# Substitutions in a minibinder against a HEAT repeat protein

The target was a HEAT repeat domain-containing protein from Candidatus Marinimicrobia, possibly a single domain of it.

Target sequence: MKRRTVTKAILTLLAVGMITGAVYPYAAEKHETIWLIKTLRSENLGMRVSTAQILAQNGEQKALKPLIRMLKKDVNDFARFSAAVALAQLGNINALDALKFSGRYDRNENVRSMAEDAIFEIKRSEVILALN

Starting minibinder sequence: MRISFEEFERRLERIKELAESGRPDEAARALRELAEDSGIPVVEVAAIALILVAFPDRFPGSLASLKRRYFPEA

This is the structural model for those sequences.
Amino acid sequence: MKRRTVTKAILTLLAVGMITGAVYPYAAEKHETIWLIKTLRSENLGMRVSTAQILAQNGEQKALKPLIRMLKKDVNDFARFSAAVALAQLGNINALDALKFSGRYDRNENVRSMAEDAIFEIKRSEVILALN
Amino acid sequence: MRISFEEFERRLERIKELAESGRPDEAARALRELAEDSGIPVVEVAAIALILVAFPDRFPGSLASLKRRYFPEA
């Protein structure tokens, strides 16, 4: 099998895996930050969810406002849930107002509950950082 | 630890199955119970569960890192 055929197979897996996100990118995710932020607005739910988790695991603070938008505006409750988890992982205190709003007013009970957990985790992380 | 890593993995797989079969409230309860039983913060359990749903054919370094942090004897 030629290298071009293997490359095409990898590109096909990445096209399918854009829904699933990251077989390859766990090692290479930093150089894709701008592309990932754009992908948070994908029409594909799986791409929005997976991208949110990749950005969060990378600690990418540039994703803060896009993730807040996802939390507040995404029509899909699973996407909003994923955004709450991602914001907690980022640990940025500037997410707290959005999380408080979603914890009170989101239509979905699981999103509300996760937003409250995210607030707790961000505040806990701030305390731990201050003690160190 | 309250539960073994093998039990933790098994319960994560159950959470994934519940979510994929359209039972999100049951998945959310199982996720919260797993966090309680393992002593792992619910946000971290949720993050790993979301990775499993989003990347079904791969366990990334995130699960291995969680294992080292919370199941050091495994």

All structures and outcomes below were computed with a structural model and have not been checked by measurement.

## The loop after helix 3 and the face of helix 2

The first mutant, R58K, was predicted to be harmless. Binder position 58, in the loop after helix 3, made no stable contact with the target as either arginine or lysine, and the exchange preserved its positive charge. The starting design remained the parent sequence, the best design so far and the one against which the next mutant was compared.

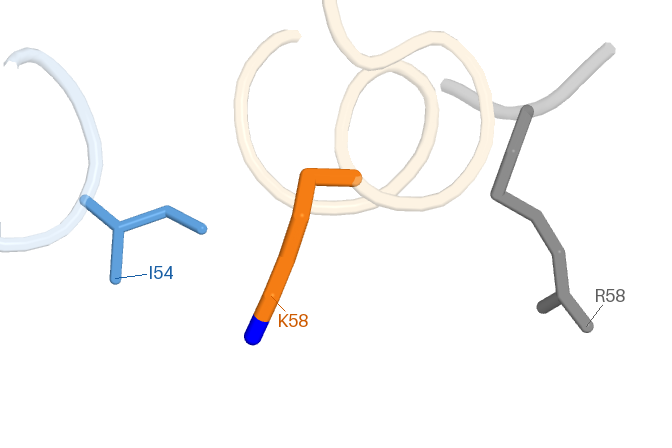
R58K near target Ile54, with the old binder laid onto the new pose, the old side chain in gray, the new one in orange and the target in blue. Here and below, any dashes link polar atoms that lie close in one sampled model; a bond that most other predictions lack is treated as absent in the text.

A28M, in helix 2, was predicted to be very helpful. Ala28 had only grazed target Asn110, whereas Met28 packed against target Phe78, Phe81 and Asn110. Methionine is long, flexible and nonpolar, and it probably filled space beside the aromatic rings that alanine could not reach.

The binder also shifted on the target. Its Leu31 came to rest on target Phe81, and its Asp25 gained a hydrogen bond to target Asn108, although it now lay near the like-charged target Asp77. This mutant became the parent sequence.

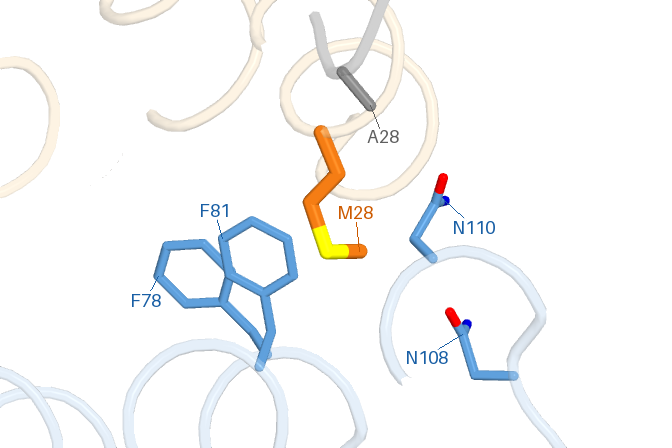
A28M with target Phe78, Phe81, Asn108 and Asn110.

## The end of helix 3

The prediction for L52A was harmful. Neither leucine nor alanine at this helix 3 position touched the target consistently, so the contacts did not explain the result. The leucine may have supported the binder's own fold, and it was retained.

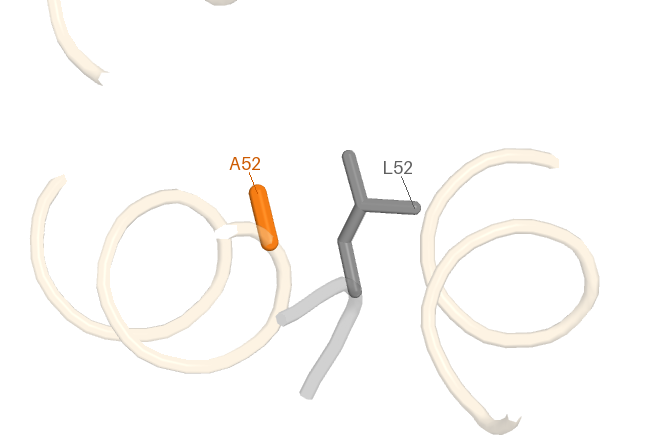
L52A, with no target residue close enough to be drawn.

A54N was predicted to be strongly harmful and was set aside. Binder residue 54 packed on target Ser50 both before and after the substitution, leaving no clear cause among the contacts. Asparagine is larger and more polar than alanine and less suited to a helix, and it gained no hydrogen bond to the target that might have offset those costs.

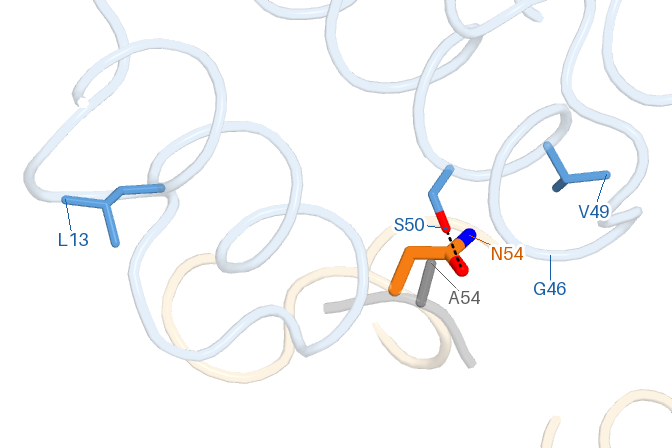
A54N with target Leu13, Gly46, Val49 and Ser50.

## Helices 2 and 3 along the target surface

Together, A19N and R32L were predicted to be very harmful, and the mutant could not be placed reliably on the target. In the parent sequence, Ala19 in helix 1 had no lasting target contact, while Arg32 in helix 2 formed a salt bridge with target Asp117. Leucine cannot make that bridge, which was a plausible cause, but Asn19 could also have disturbed its helix.

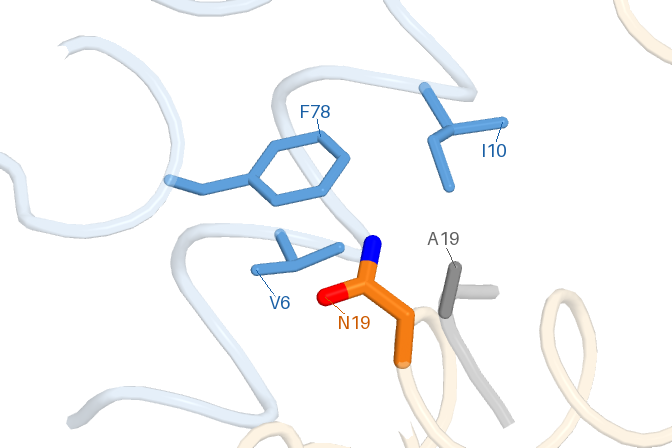
A19N with target Val6, Ile10 and Phe78, with the mutant laid onto the earlier design's pose.

The pair G22H and R32D was likewise predicted to be highly harmful, with no dependable binding pose. Binder Gly22 had no steady target contact, but loops often rely on backbone angles that glycine adopts most easily. Aspartate at position 32 replaced the positive partner of target Asp117 with a negative charge. Both double mutants were consistent with a need for Arg32, although neither tested it alone, and both were discarded.

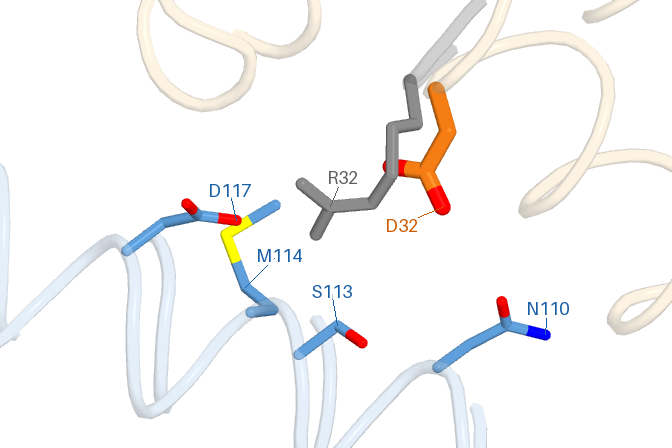
R32D with target Asn110, Ser113, Met114 and Asp117, with the mutant laid onto the earlier design's pose.

For A47R, in helix 3, the predicted effect was severely harmful. Ala47 had lightly brushed target Gln53, Val85 and Gln89, and Arg47 packed more fully on the latter two. The binder moved, however: Met28 lost target Phe78, and Asp25 lost its hydrogen bond to target Asn108.

The same movement drew Asp25 away from target Asp77 and gave Arg32 a hydrogen bond to target Ser113, but these changes evidently did not compensate. The long side chain appeared to have levered the binder out of a better position, and Ala47 stayed.

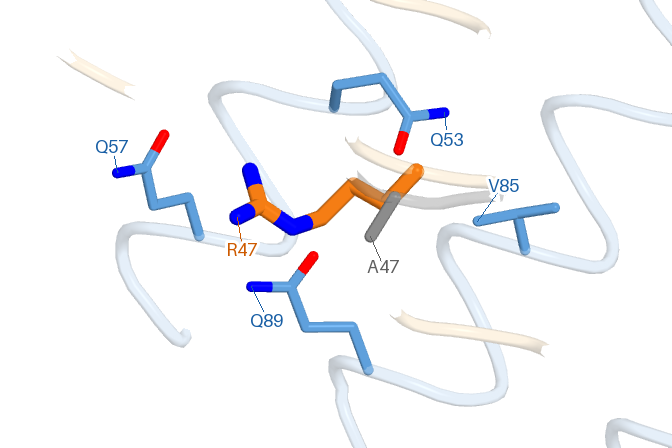
A47R with target Gln53, Gln57, Val85 and Gln89.

M28K was predicted to be very harmful, and the model no longer settled on a credible complex. Lysine has roughly the reach of methionine, but it would bring a charged tip to the place where Met28 packed on target Phe78, Phe81 and Asn110. Taken with the earlier alanine, this suggested that the site required both length and nonpolar character. Met28 was kept.

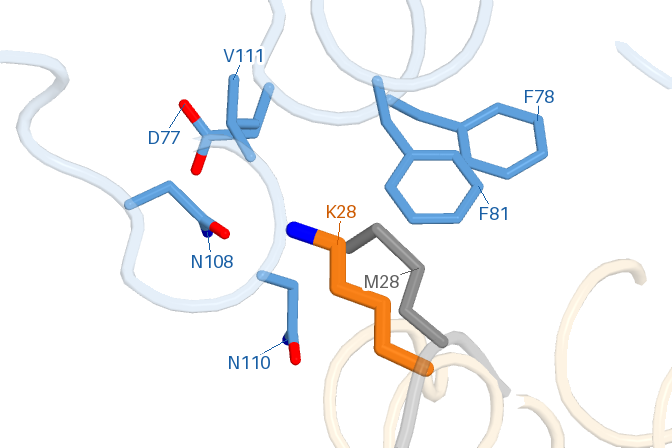
M28K with target Asp77, Phe78, Phe81, Asn108, Asn110 and Val111, with the mutant laid onto the earlier design's pose.

## The regions around target Phe78 and Ser50

Combining A49F with A54N, both in helix 3, was predicted to be helpful. Ala49 had made no steady contact, whereas Phe49 packed on target Phe78, adding an aromatic partner for a ring already touched by Met28. Asn54 lay against target Ser50, as the alanine had.

Because A54N alone had been predicted to be strongly harmful in the same parent sequence, the comparison pointed to Phe49 as the source of the gain. A49F was not tested alone, so it remained unknown whether Asn54 was useful beside it or merely tolerated. Both substitutions were carried forward.

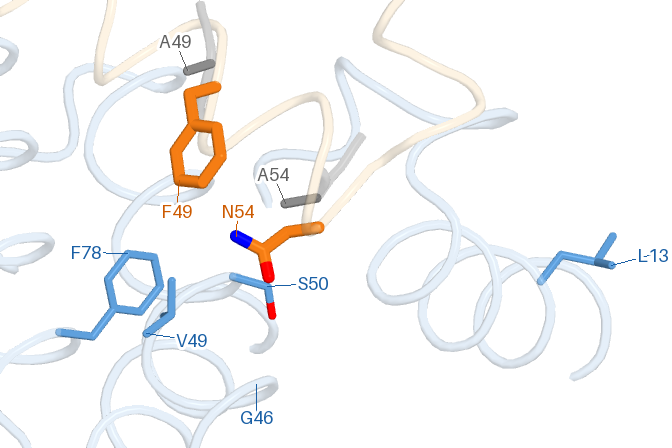
A54N and A49F with target Leu13, Gly46, Val49, Ser50 and Phe78.

The mutant carrying D25Q and F55M was predicted to be harmful. In helix 2, Gln25 kept the hydrogen bonds to target Asn108 and Asn110 and replaced the charge repulsion with target Asp77 by a hydrogen bond, an apparent improvement. In the loop after helix 3, Met55 kept the packing of Phe55 on target Ser50 and Ile54 but lost target Gln53, while the binder's Asn54 gained contact with target Val49.

The lost packing might have outweighed the better charge pairing, but the two effects could not be separated. Neither substitution was adopted.

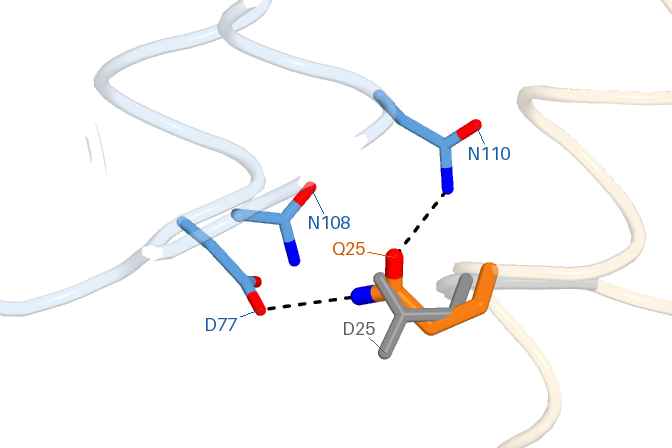
D25Q with target Asp77, Asn108 and Asn110.

L50Y with D57L was predicted to be very harmful and yielded no trustworthy pose. Binder Leu50 occupied a central site among target Gln53, Phe78, Ser82 and Val85, where a rigid tyrosine ring and its hydroxyl group might not fit. Asp57 made no stable target contact, but a leucine there could have unsettled the loop. Crowding at position 50 was the more direct explanation, though unproven, and the parent sequence was unchanged.

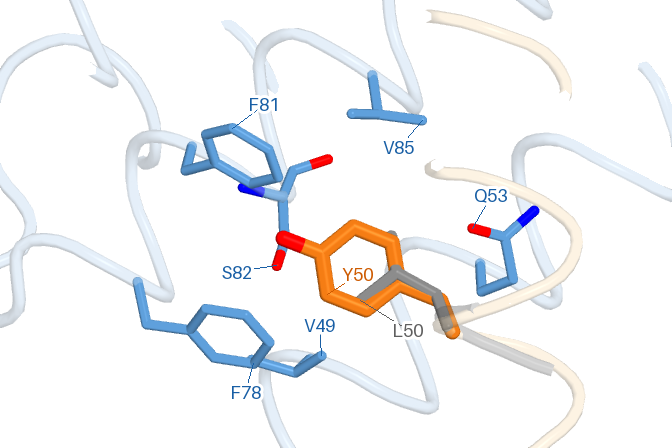
L50Y with target Val49, Gln53, Phe78, Phe81, Ser82 and Val85, with the mutant laid onto the earlier design's pose.

## Helix 1 and loop positions outside the contact surface

E17D was predicted to be harmless. It shortened an acidic side chain in helix 1 without altering its charge, and neither form engaged the target. Glu17 remained in the parent sequence.

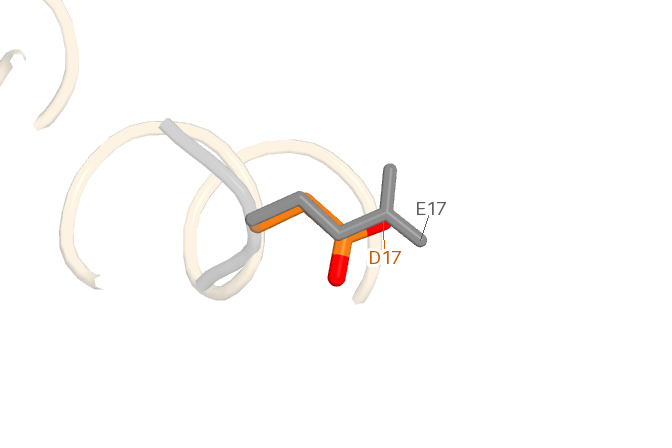
E17D, with no target residue near enough to be shown.

P60E also came out as harmless in the prediction and was not carried forward. Replacing a rigid proline with a charged, flexible glutamate is a substantial chemical change, but this loop position had no persistent target contact in either design.

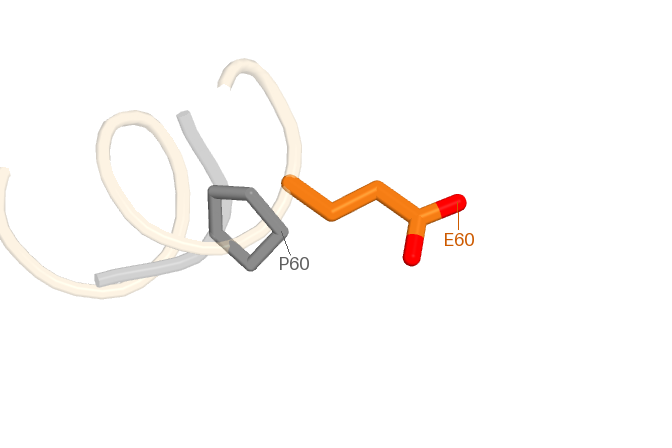
P60E, with no target residue within drawing distance.

## Helix 3, its flanking loop and the interface edges

A46Y was predicted to be strongly harmful, leaving the binder without a well-defined position on the target. Ala46 packed directly on target Phe81 and Val85. Unlike the alanines at positions 28 and 49, it already made firm contact, and there was probably no room for an aromatic ring. The alanine was retained.

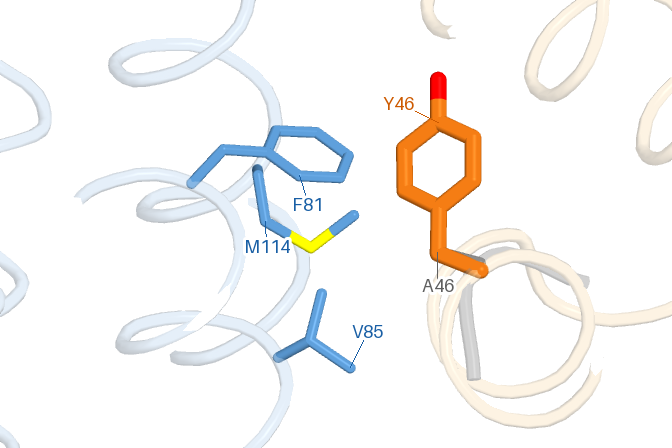
A46Y with target Phe81, Val85 and Met114.

The substitution N54L was predicted to be harmful, even though Leu54 kept the contact with target Ser50 and added one with target Val49. The contacts gave no clear reason. Both single substitutions that enlarged binder residue 54 had been unfavorable, which hinted at limited space there. Asn54 stayed.

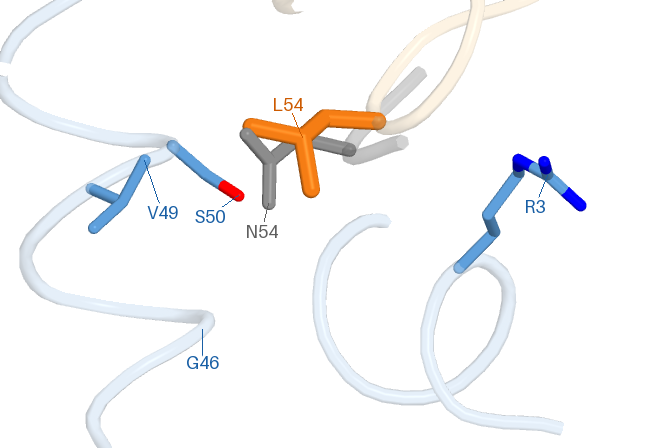
N54L with target Arg3, Gly46, Val49 and Ser50.

At the next binder position, F55L was predicted to be helpful. Leu55 packed on the same target residues as Phe55, namely Ser50, Gln53 and Ile54, and the binder's Ile51 gained contact with target Gln53. The smaller, branched side chain may have let this end of helix 3 sit closer to the target. Methionine, tried earlier in a double mutant, had not kept the Gln53 contact, so shape probably mattered as well as size. The F55L mutant became the parent sequence.

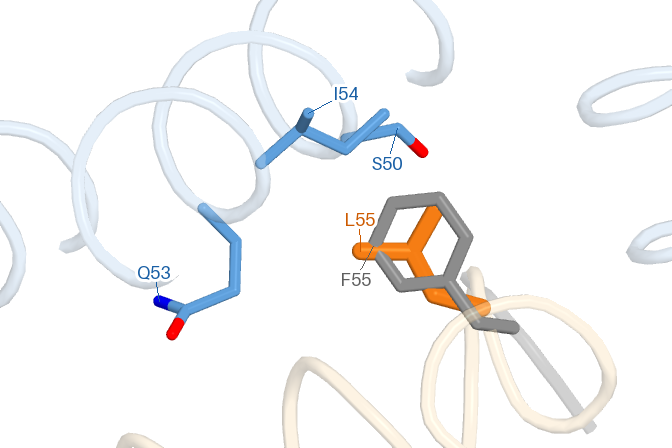
F55L with target Ser50, Gln53 and Ile54, with the old binder laid onto the new pose.

The prediction for D25Y together with L50I was harmful. Tyr25 only skimmed target Asn108, Glu109 and Asn110, giving up the hydrogen bonds of Asp25 along with its unfavorable charge pairing. Ile50 still packed on target Gln53, Ser82 and Val85, but no longer reached target Phe78.

Elsewhere, Met28 lost target Phe78, Leu31 lost target Phe81, and Ala46 lost target Val85. New hydrogen bonds from binder Arg32 to target Ser113 and from binder Ser62 to target Gln57 apparently did not make up for the looser nonpolar core. Either substitution could have been responsible, and neither was kept.

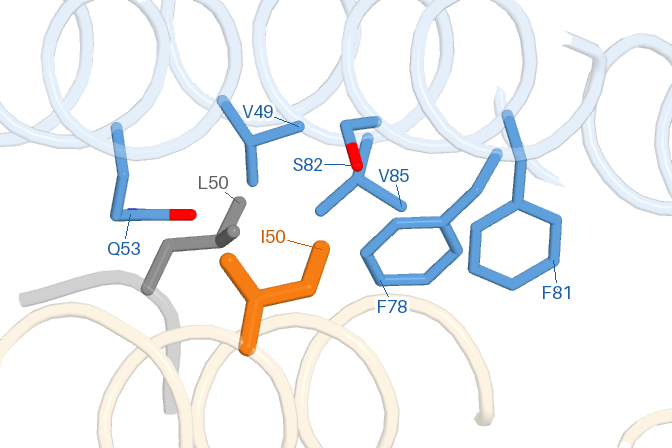
L50I with target Val49, Gln53, Phe78, Phe81, Ser82 and Val85.

V42R and F59H, made together, were predicted to be very harmful. Val42, in helix 3, had packed on target Met114 and Asp117. Arg42 packed on target Ser113 and Met114, hydrogen-bonded to Ser113 and formed a salt bridge with target Asp117. The binder's Arg32 lost its own bridge to that aspartate, so one charge pair had simply replaced another.

In the loop, His59 lost the packing that Phe59 had made on target Ile54 and Gln57. Binder Ile51 also lost target Gln53, while binder Pro24 gained target Phe78. Competition between the arginines and weaker loop packing could each have contributed, and the mutant was discarded.

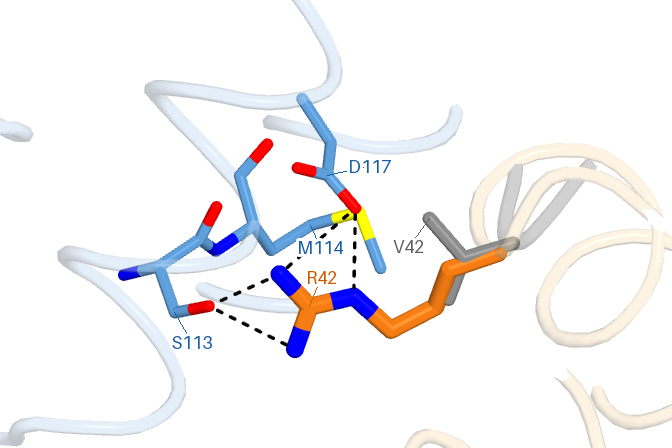
V42R with target Ser113, Met114 and Asp117.

## The complete interface

The best design carried A28M, A49F, A54N and F55L. It was predicted to be far better than the starting design, and its interface was modelled with confidence.

Final minibinder sequence: MRISFEEFERRLERIKELAESGRPDEAMRALRELAEDSGIPVVEVAAIFLILVNLPDRFPGSLASLKRRYFPEA

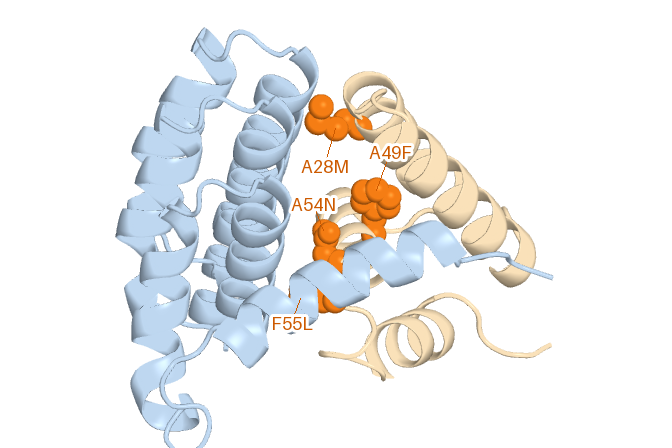
The whole final complex, with the target in pale blue, the binder in pale orange and the side chains that differ from the start as orange spheres.

The predictions favored nonpolar coverage of target Phe78, Phe81 and Val85 above all. On the binder, this meant a long, uncharged side chain at position 28, an aromatic ring at 49, and leucines at 31 and 50. Small residues were preferred at 46 and 47, where helix 3 already lay close to the target.

Around target Ser50, Gln53, Ile54 and Gln57, leucine was favored over phenylalanine at binder position 55, supported by Ile51 and Phe59. The best residue at binder position 54 remained uncertain. Binder Arg58, initially without a steady contact, ended up packed on target Ile54 and paired with target Glu32.

On the other side, binder Val42 and Val43 covered target Met114, Ala88 and Asp117. The predictions were consistent with keeping Arg32 opposite target Asp117, and Asp25 hydrogen-bonded to target Asn108 and Asn110, although both were changed only in double mutants.

The models disfavored a charge at binder position 28, bulky side chains at 46 and 47 and probably 50, and trimming Leu52 despite its lack of target contact. They also gave no support to gaining polar contacts at the expense of existing nonpolar packing.